Biochemist: The target is a DUF3558 domain-containing protein from Lentzea: MSHTSRMYTRLGAVALLFALTACSTPAPPPVPAPAPKLRDLATVDACTLLAEPDFATPFTKAPEPLNEPLSCRWTIEAQSVWMSIENESLEQAKLRVRDGSELTVESRKAWWGVTNDRSSVPQTSLGVVVTELAADRVLVMTAERTPPRYDIGMVARTRSVAVVQRLFS

The starting antibody Fv, numbered sequentially along each chain, is: VH: QVQLKESGPGILQPSQTLSLTCSFSGFSSYSSFIGSSWIRQPSGKGLEWLAHIKLLDRKFYNPSLKSRLKISKDTSNNQVFLKITSVDTADTATYYCVQNGGRYWGQGTSVTVSS VL: DIVLTQSPGSLAVSLGQRATISCRASESDKDGFKKAIHWYQQKPGQPPKLLIYRASNRASGIPDRFSGSGSRTDFTLTINPVEADDVATYYCQQSAKSSRTFGAGTKLEIK

Folding the sequences together gives this model.
Amino acid sequence: MSHTSRMYTRLGAVALLFALTACSTPAPPPVPAPAPKLRDLATVDACTLLAEPDFATPFTKAPEPLNEPLSCRWTIEAQSVWMSIENESLEQAKLRVRDGSELTVESRKAWWGVTNDRSSVPQTSLGVVVTELAADRVLVMTAERTPPRYDIGMVARTRSVAVVQRLFS
Amino acid sequence: QVQLKESGPGILQPSQTLSLTCSFSGFSSYSSFIGSSWIRQPSGKGLEWLAHIKLLDRKFYNPSLKSRLKISKDTSNNQVFLKITSVDTADTATYYCVQNGGRYWGQGTSVTVSS
Amino acid sequence: DIVLTQSPGSLAVSLGQRATISCRASESDKDGFKKAIHWYQQKPGQPPKLLIYRASNRASGIPDRFSGSGSRTDFTLTINPVEADDVATYYCQQSAKSSRTFGAGTKLEIK
Repeated sequence: MSHTSRMYTRLGAVALLFALTACSTPAPPPVPAPAPKLRDLATVDACTLLAEPDFATPFTKAPEPLNEPLSCRWTIEAQSVWMSIENESLEQAKLRVRDGSELTVESRKAWWGVTNDRSSVPQTSLGVVVTELAADRVLVMTAERTPPRYDIGMVARTRSVAVVQRLFS
Repeated sequence: QVQLKESGPGILQPSQTLSLTCSFSGFSSYSSFIGSSWIRQPSGKGLEWLAHIKLLDRKFYNPSLKSRLKISKDTSNNQVFLKITSVDTADTATYYCVQNGGRYWGQGTSVTVSS
Repeated sequence: DIVLTQSPGSLAVSLGQRATISCRASESDKDGFKKAIHWYQQKPGQPPKLLIYRASNRASGIPDRFSGSGSRTDFTLTINPVEADDVATYYCQQSAKSSRTFGAGTKLEIK
């Protein structure tokens, strides 16, 4: 019984016969949903891509639209998150994420790493996720915590998921 | 309080390499440190962008000067560097270090290439 | 690379009047330069100071008599009313192409 659906591959001929008899014709096969597309980045306001529910904590200050196109910074207590969209390949960008590892973000290739900045006072940690949006376009998501926390990479990863979901609709 | 200070040789001779250092302090988080630029201004003239370095060490150069420019950073010591090779008198200017999209500027350092 | 043409090169304005400074880009970004045009004020002997970022957003501490407008390739800085403290050179800058090209500057003087 596993392949009884083979019969409706002949919908053209069967549909003509069923139109004449006017009884229960098989429903046409569902149309595949269109593949998600990257939004037109010229219309994107980066600071709308994350909101307070994405952080479960209120912003310490309003989201800051940076001078760079398609950039924003969000600040909550001792933590900052920022994004940018860069015109380069993932292969180019990942070379700059020291000691990084492979990751998948919403079925897209990504690369992530974590570092502590031991030169700062107070000490900080930095999580970076670079996600492929297109062959020549990457999302860079960066999270910073002072004092350091081991989970800063997950902060960057979780926000990358949200932003990618909102960039492909 | 964020502070930026450029340092350089003051005076050098044609054909030498100009080396500039930007030292910065007072950033309370790494997110205040999203990118650094070098910009120069000859006396009585306009501003000329030289180079920019972003997070993850992504670098950009003024195309007309690109063969002579090298930007780098040392985040452990809160420093950004610029080198300009083969200087001549046209490189005489005040050199500025600029952070965070122009929100923070150093006082500038004067460089004279004597003939 | 993008050339920014500022006009006028210099401007003399009476106190209390409106000053208008233009910046025109040699190329159009797909949706213009609205997200990438910035304005700076520079007084003699000082580094430049950010006034307006992304065409129309005032930087922190900038009074509301400074405003920016424009779209595509044509942008304007407006100072209204002009005060004595506004004697300076004004520069536009673009950052749309991962470069940071400046205009040649406009010198504002008081009549």

How does it sit?

Structural biologist: All structures and outcomes here are computed predictions, with nothing measured. Heavy-chain Lys54 and Arg58 and light-chain Arg100 form salt bridges across the target's Glu68, Glu86 and Glu88. Both chains meet target Asn67, while heavy-chain Leu55 lies against target Trp82 and Thr142.

Biochemist: What does heavy-chain L56R do?

Structural biologist: Predicted binding is about the same, so leucine stays. It rests on target Arg96, Val97 and Val128. Arginine reaches target Thr115, Val140 and Asp117 but puts a positive charge beside Arg96, so gains and costs may cancel.

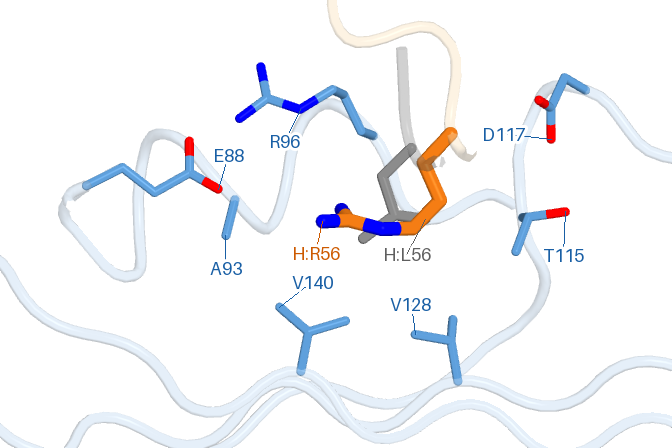
Heavy-chain L56R near target Arg96, Thr115 and Val140, with the old side chain gray, the new orange and target residues blue. These views use one predicted model apiece and draw its polar contacts as dashes; only those that persist from model to model count as bonds in the text.

Biochemist: And heavy-chain G101R?

Structural biologist: The modelled interface deteriorates sharply. Glycine's backbone hydrogen-bonds to target Asn67. Arginine may crowd that spot, but the mutant cannot be placed reliably, so its contacts are unknown.

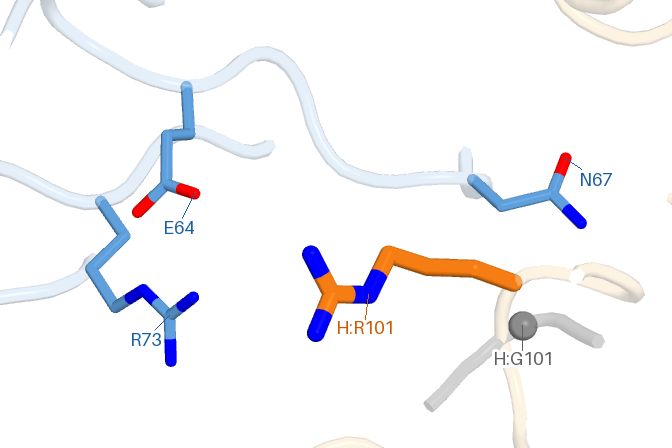
Heavy-chain G101R with target Glu64, Asn67 and Arg73.

Biochemist: What about light-chain A96S?

Structural biologist: It is expected to be a stronger binder and becomes the working design. Alanine only grazes target Pro69, and serine only grazes Glu68 and Pro69, so the benefit may be indirect. Elsewhere, light-chain Phe33 settles against target Leu41 and Leu70, and the light-chain Asp31 backbone bonds to target Arg137, although the heavy chain loses some hydrogen bonding.

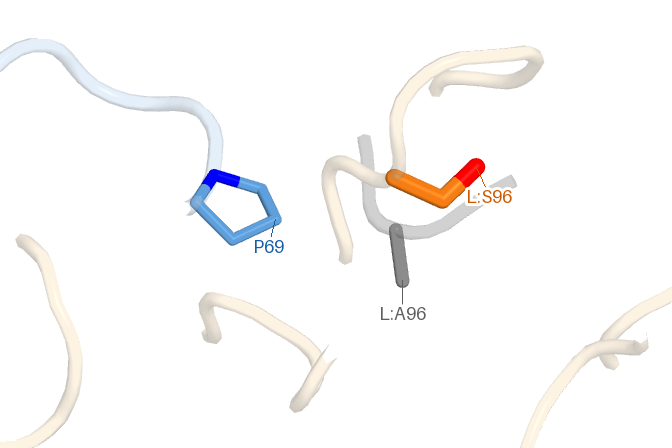
Light-chain A96S beside target Pro69.

Biochemist: How does light-chain K97S fare?

Structural biologist: The modelled interface holds level, and lysine is kept. It forms salt bridges with target Glu68 and Glu86 and hydrogen-bonds to nearby target backbone, whereas serine merely brushes Asn87. New packing of heavy-chain Lys54 against target Glu68 may help compensate.

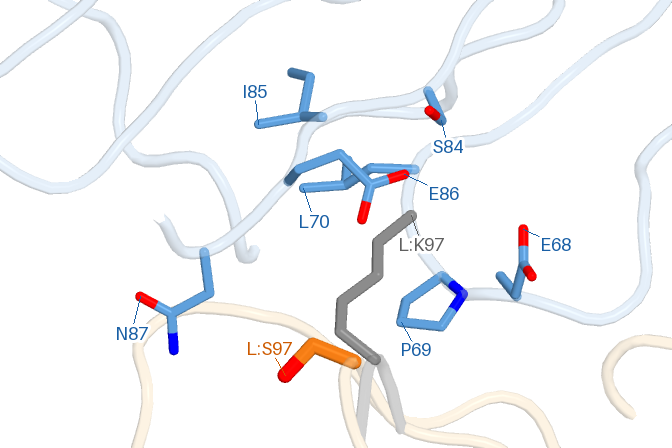
Light-chain K97S with target Glu68, Glu86 and Asn87.

Biochemist: And light-chain R54M?

Structural biologist: The modelled interface improves, and this substitution is carried forward. Arginine touches target Pro65 and hydrogen-bonds to the backbone of Leu66 and Glu68. Methionine instead lies against Asn67 and Glu68. A flexible, neutral side chain may fit this target loop without the cost of burying a charge.

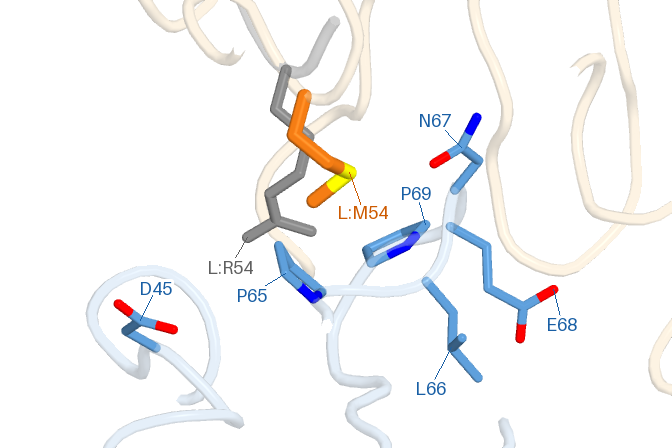
Light-chain R54M along the target loop from Pro65 to Pro69.

Biochemist: What happens with heavy-chain S31G?

Structural biologist: Expected binding hardly moves, so serine remains. It only skims target Arg73 and Glu144, while glycine hydrogen-bonds to both through its backbone. Losses elsewhere, including heavy-chain Leu56 against target Val140, may offset that.

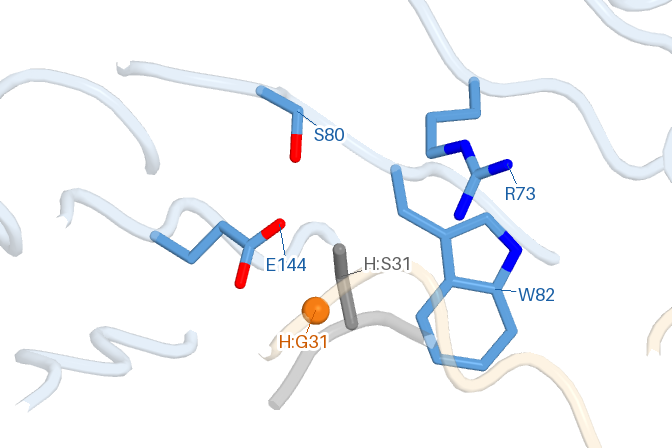
Heavy-chain S31G near target Arg73 and Glu144.

Biochemist: What about heavy-chain S29L + heavy-chain S32A + light-chain D29Y?

Structural biologist: This mutant is expected to be a stronger binder, and all three substitutions enter the working design. The pose shifts. Heavy-chain Ser29 scarcely reaches target Val121, but leucine nestles among Trp82, Leu126, Thr142 and Glu144, a partly hydrophobic surface. Heavy-chain residue 32 trades a glancing contact with target Arg73 for packing against Asp117. Light-chain residue 29 makes no lasting contact in either form. This mutant alone cannot apportion the credit.

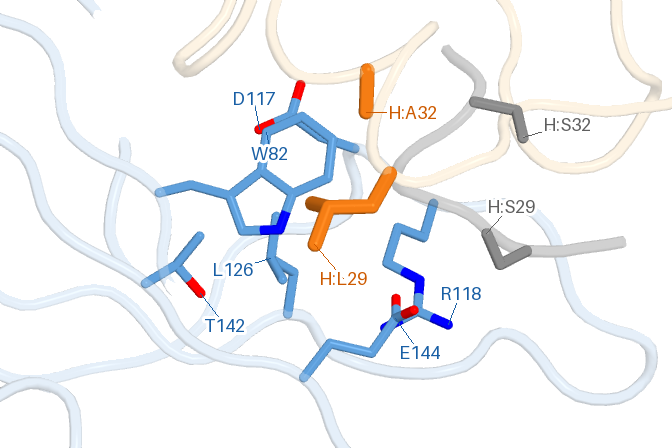
Heavy-chain S29L + S32A near target Trp82, Asp117 and Leu126, with the old binder laid onto the new pose.

Biochemist: And heavy-chain F33Q + L55K + R58Q?

Structural biologist: A weaker binder is expected, so none is kept. Heavy-chain Phe33 spans target Leu66, Trp82, Met83, Ser84 and Thr142, of which glutamine retains only Trp82. Heavy-chain residue 55 moves from target Asp117 to Leu126. Heavy-chain Gln58 rests on target Arg96, giving up arginine's salt bridges to Glu86 and Glu88. Lost aromatic packing and lost charge pairing are both plausible causes.

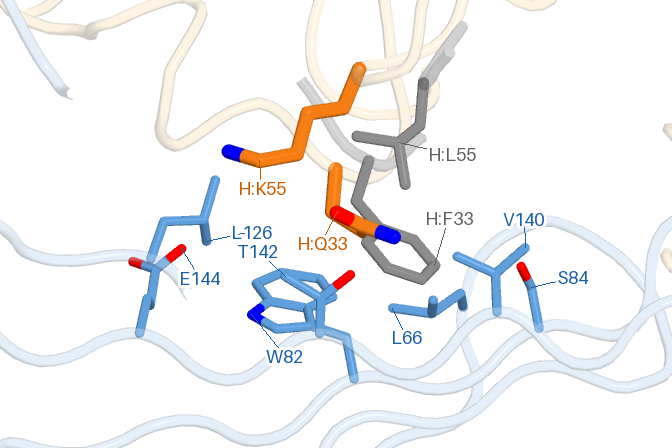
Heavy-chain F33Q + L55K with target Leu66, Trp82 and Leu126.

Biochemist: What does heavy-chain F27N do?

Structural biologist: The modelled interface is about as good, and phenylalanine stays. It lies against target Arg118 and Ser119, with backbone hydrogen bonding to Ser119. Asparagine hardly engages that loop, but new light-chain contacts with target Ala42, Leu66 and Pro69 may make up the difference.

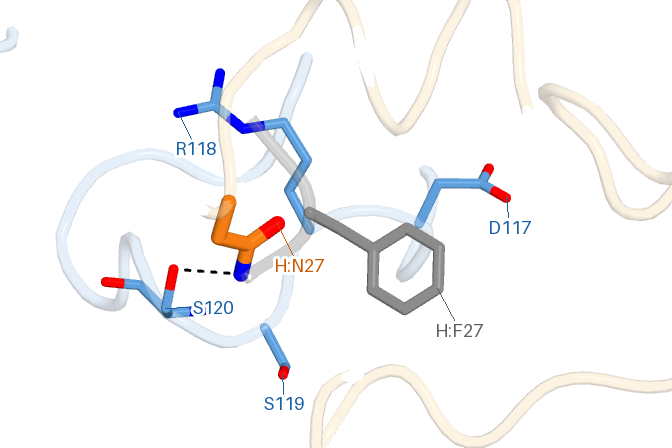
Heavy-chain F27N beside target Arg118, Ser119 and Ser120.

Biochemist: How about heavy-chain I34L?

Structural biologist: It is expected to be a much weaker binder. Isoleucine touches target Leu66, and leucine touches both Leu66 and Asn67. However, heavy-chain Leu29 loses target Trp82 and Thr142, and heavy-chain Phe27 loses its packing on target Ser119. Moving the side chain's branch point may unsettle the surrounding binder loop.

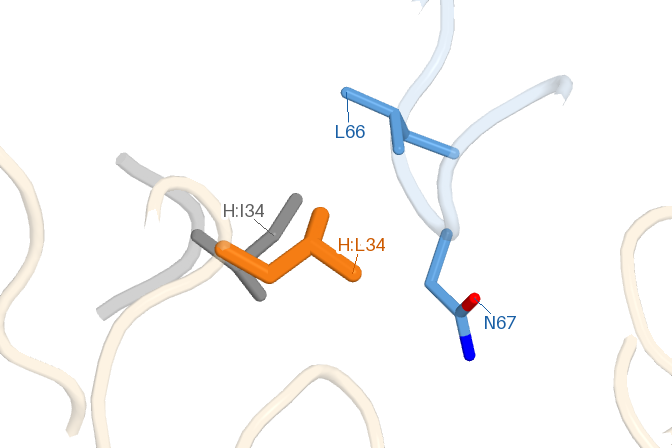
Heavy-chain I34L with target Leu66 and Asn67.

Biochemist: And heavy-chain F27L?

Structural biologist: Here the modelled interface deteriorates. Phenylalanine's hold on target Arg118 and Ser119 dwindles to a faint touch on Ser119, and heavy-chain Leu29 loses target Thr142. Asparagine also lets go of that loop without penalty, so the contacts don't fully explain this result.

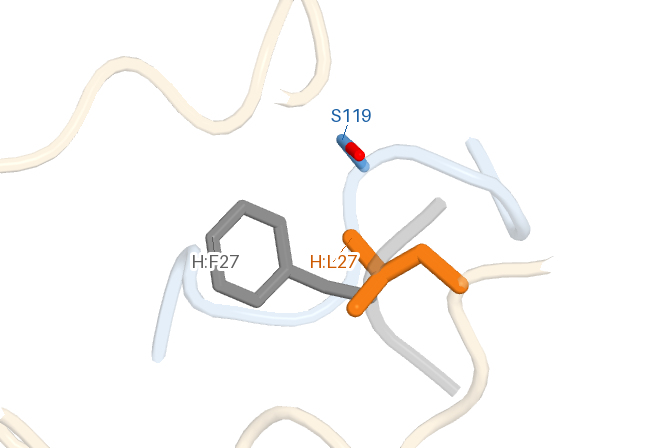
Heavy-chain F27L near target Ser119, with the old binder laid onto the new pose.

Biochemist: What about heavy-chain L29S?

Structural biologist: Predicted binding is far weaker. Serine hydrogen-bonds to target Glu144 but gives up leucine's packing against Trp82, Leu126 and Thr142, and neighbouring heavy-chain residues lose contacts too. This reversal isolates one part of the earlier triple substitution and suggests that nonpolar bulk matters here.

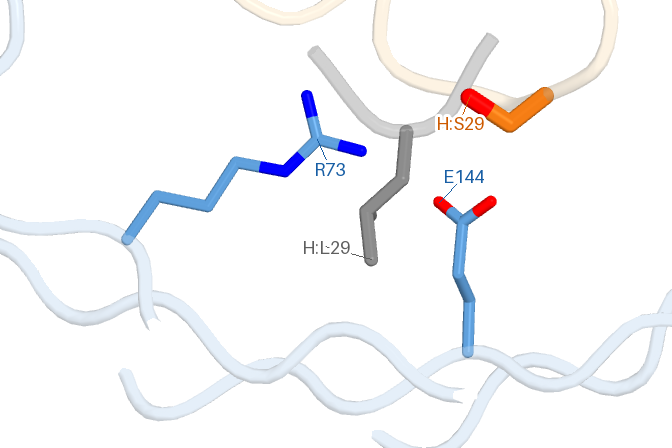
Heavy-chain L29S near target Arg73 and Glu144, with the old binder laid onto the new pose.

Biochemist: How does heavy-chain G101E fare?

Structural biologist: The modelled interface deteriorates greatly. Glutamate keeps the backbone bond to target Asn67 and adds contact with it, yet heavy-chain Leu29 leaves target Trp82 and Leu126. Since both arginine and glutamate fare badly, size is a likelier problem than the sign of the charge.

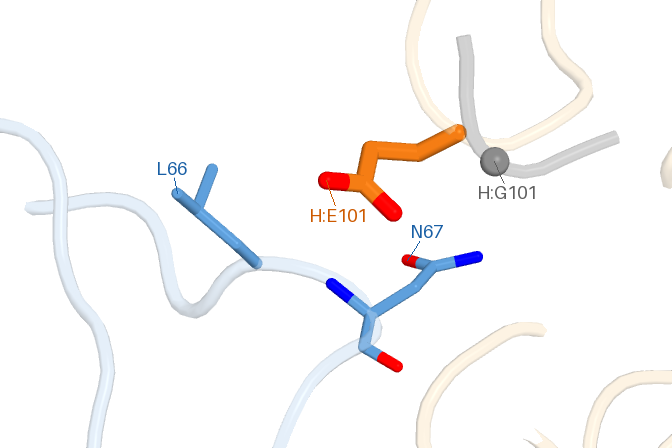
Heavy-chain G101E beside target Leu66 and Asn67.

Biochemist: And light-chain R100P?

Structural biologist: That mutant is expected to be a far weaker binder. Arginine's salt bridge to target Glu68 disappears, proline makes no stable contact, and heavy-chain Leu29 again loses packing. Both the missing charge and proline's constrained backbone could contribute.

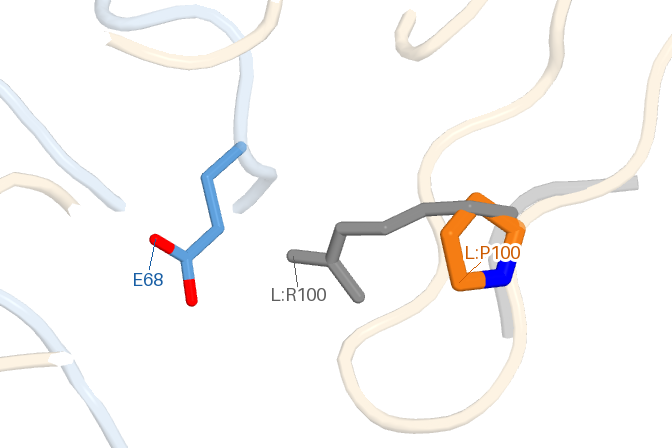
Light-chain R100P with target Glu68.

Biochemist: What does light-chain M54R do?

Structural biologist: The modelled interface deteriorates, so methionine stays. Methionine rests against target Pro65, Asn67 and Glu68. Arginine regains its hydrogen bonds to the target backbone, but the pose shifts and heavy-chain Leu29 loses target Trp82 and Leu126. The comparison favors methionine in both directions.

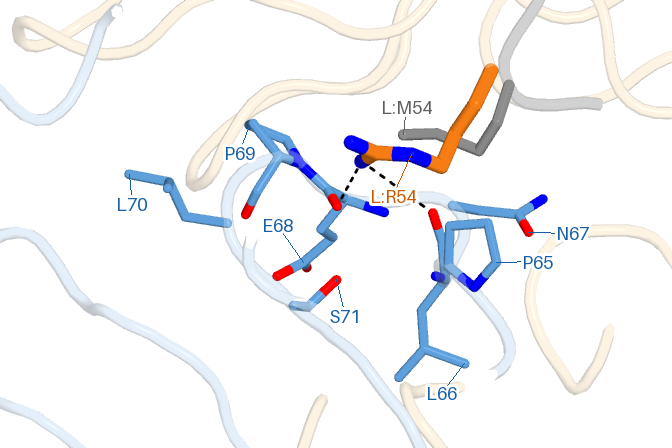
Light-chain M54R along target Pro65, Leu66, Asn67 and Glu68.

Biochemist: Which design is best overall?

Structural biologist: The one carrying heavy-chain S29L + S32A and light-chain D29Y + R54M + A96S. It is expected to be a much stronger binder than the start, and its interface is modelled with confidence.

Its sequence is: VH: QVQLKESGPGILQPSQTLSLTCSFSGFSLYSAFIGSSWIRQPSGKGLEWLAHIKLLDRKFYNPSLKSRLKISKDTSNNQVFLKITSVDTADTATYYCVQNGGRYWGQGTSVTVSS VL: DIVLTQSPGSLAVSLGQRATISCRASESYKDGFKKAIHWYQQKPGQPPKLLIYMASNRASGIPDRFSGSGSRTDFTLTINPVEADDVATYYCQQSSKSSRTFGAGTKLEIK

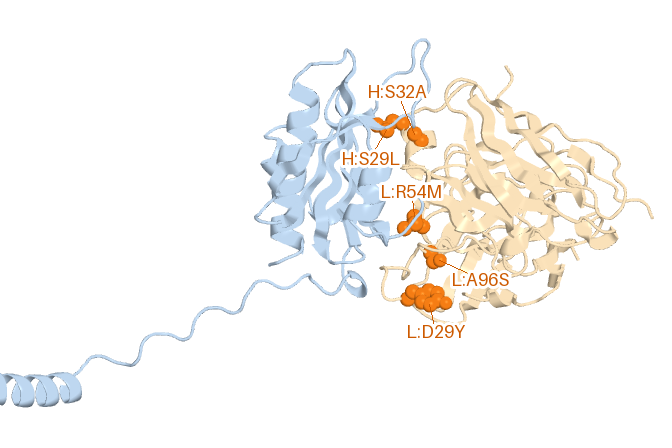
The final complex, with the target pale blue, the binder pale orange and side chains that differ from the start as orange spheres.

Biochemist: So what does this target want from a binder?

Structural biologist: The predictions favor hydrophobic packing around target Trp82 and Thr142, from heavy-chain Leu29 and probably heavy-chain Phe33. Along the target loop from Pro65 to Glu68, they favor methionine at light-chain 54, isoleucine at heavy-chain 34 and glycine at heavy-chain 101, with serine nearby at light-chain 96.

They also favor positive partners for target Glu68, Glu86 and Glu88, notably light-chain Arg100 and possibly heavy-chain Lys54 and Arg58, although light-chain Lys97 appears replaceable. They argue against long side chains at heavy-chain 101, leucine at heavy-chain 27 or 34, proline at light-chain 100, and any extra local contact gained at the expense of heavy-chain Leu29's packing.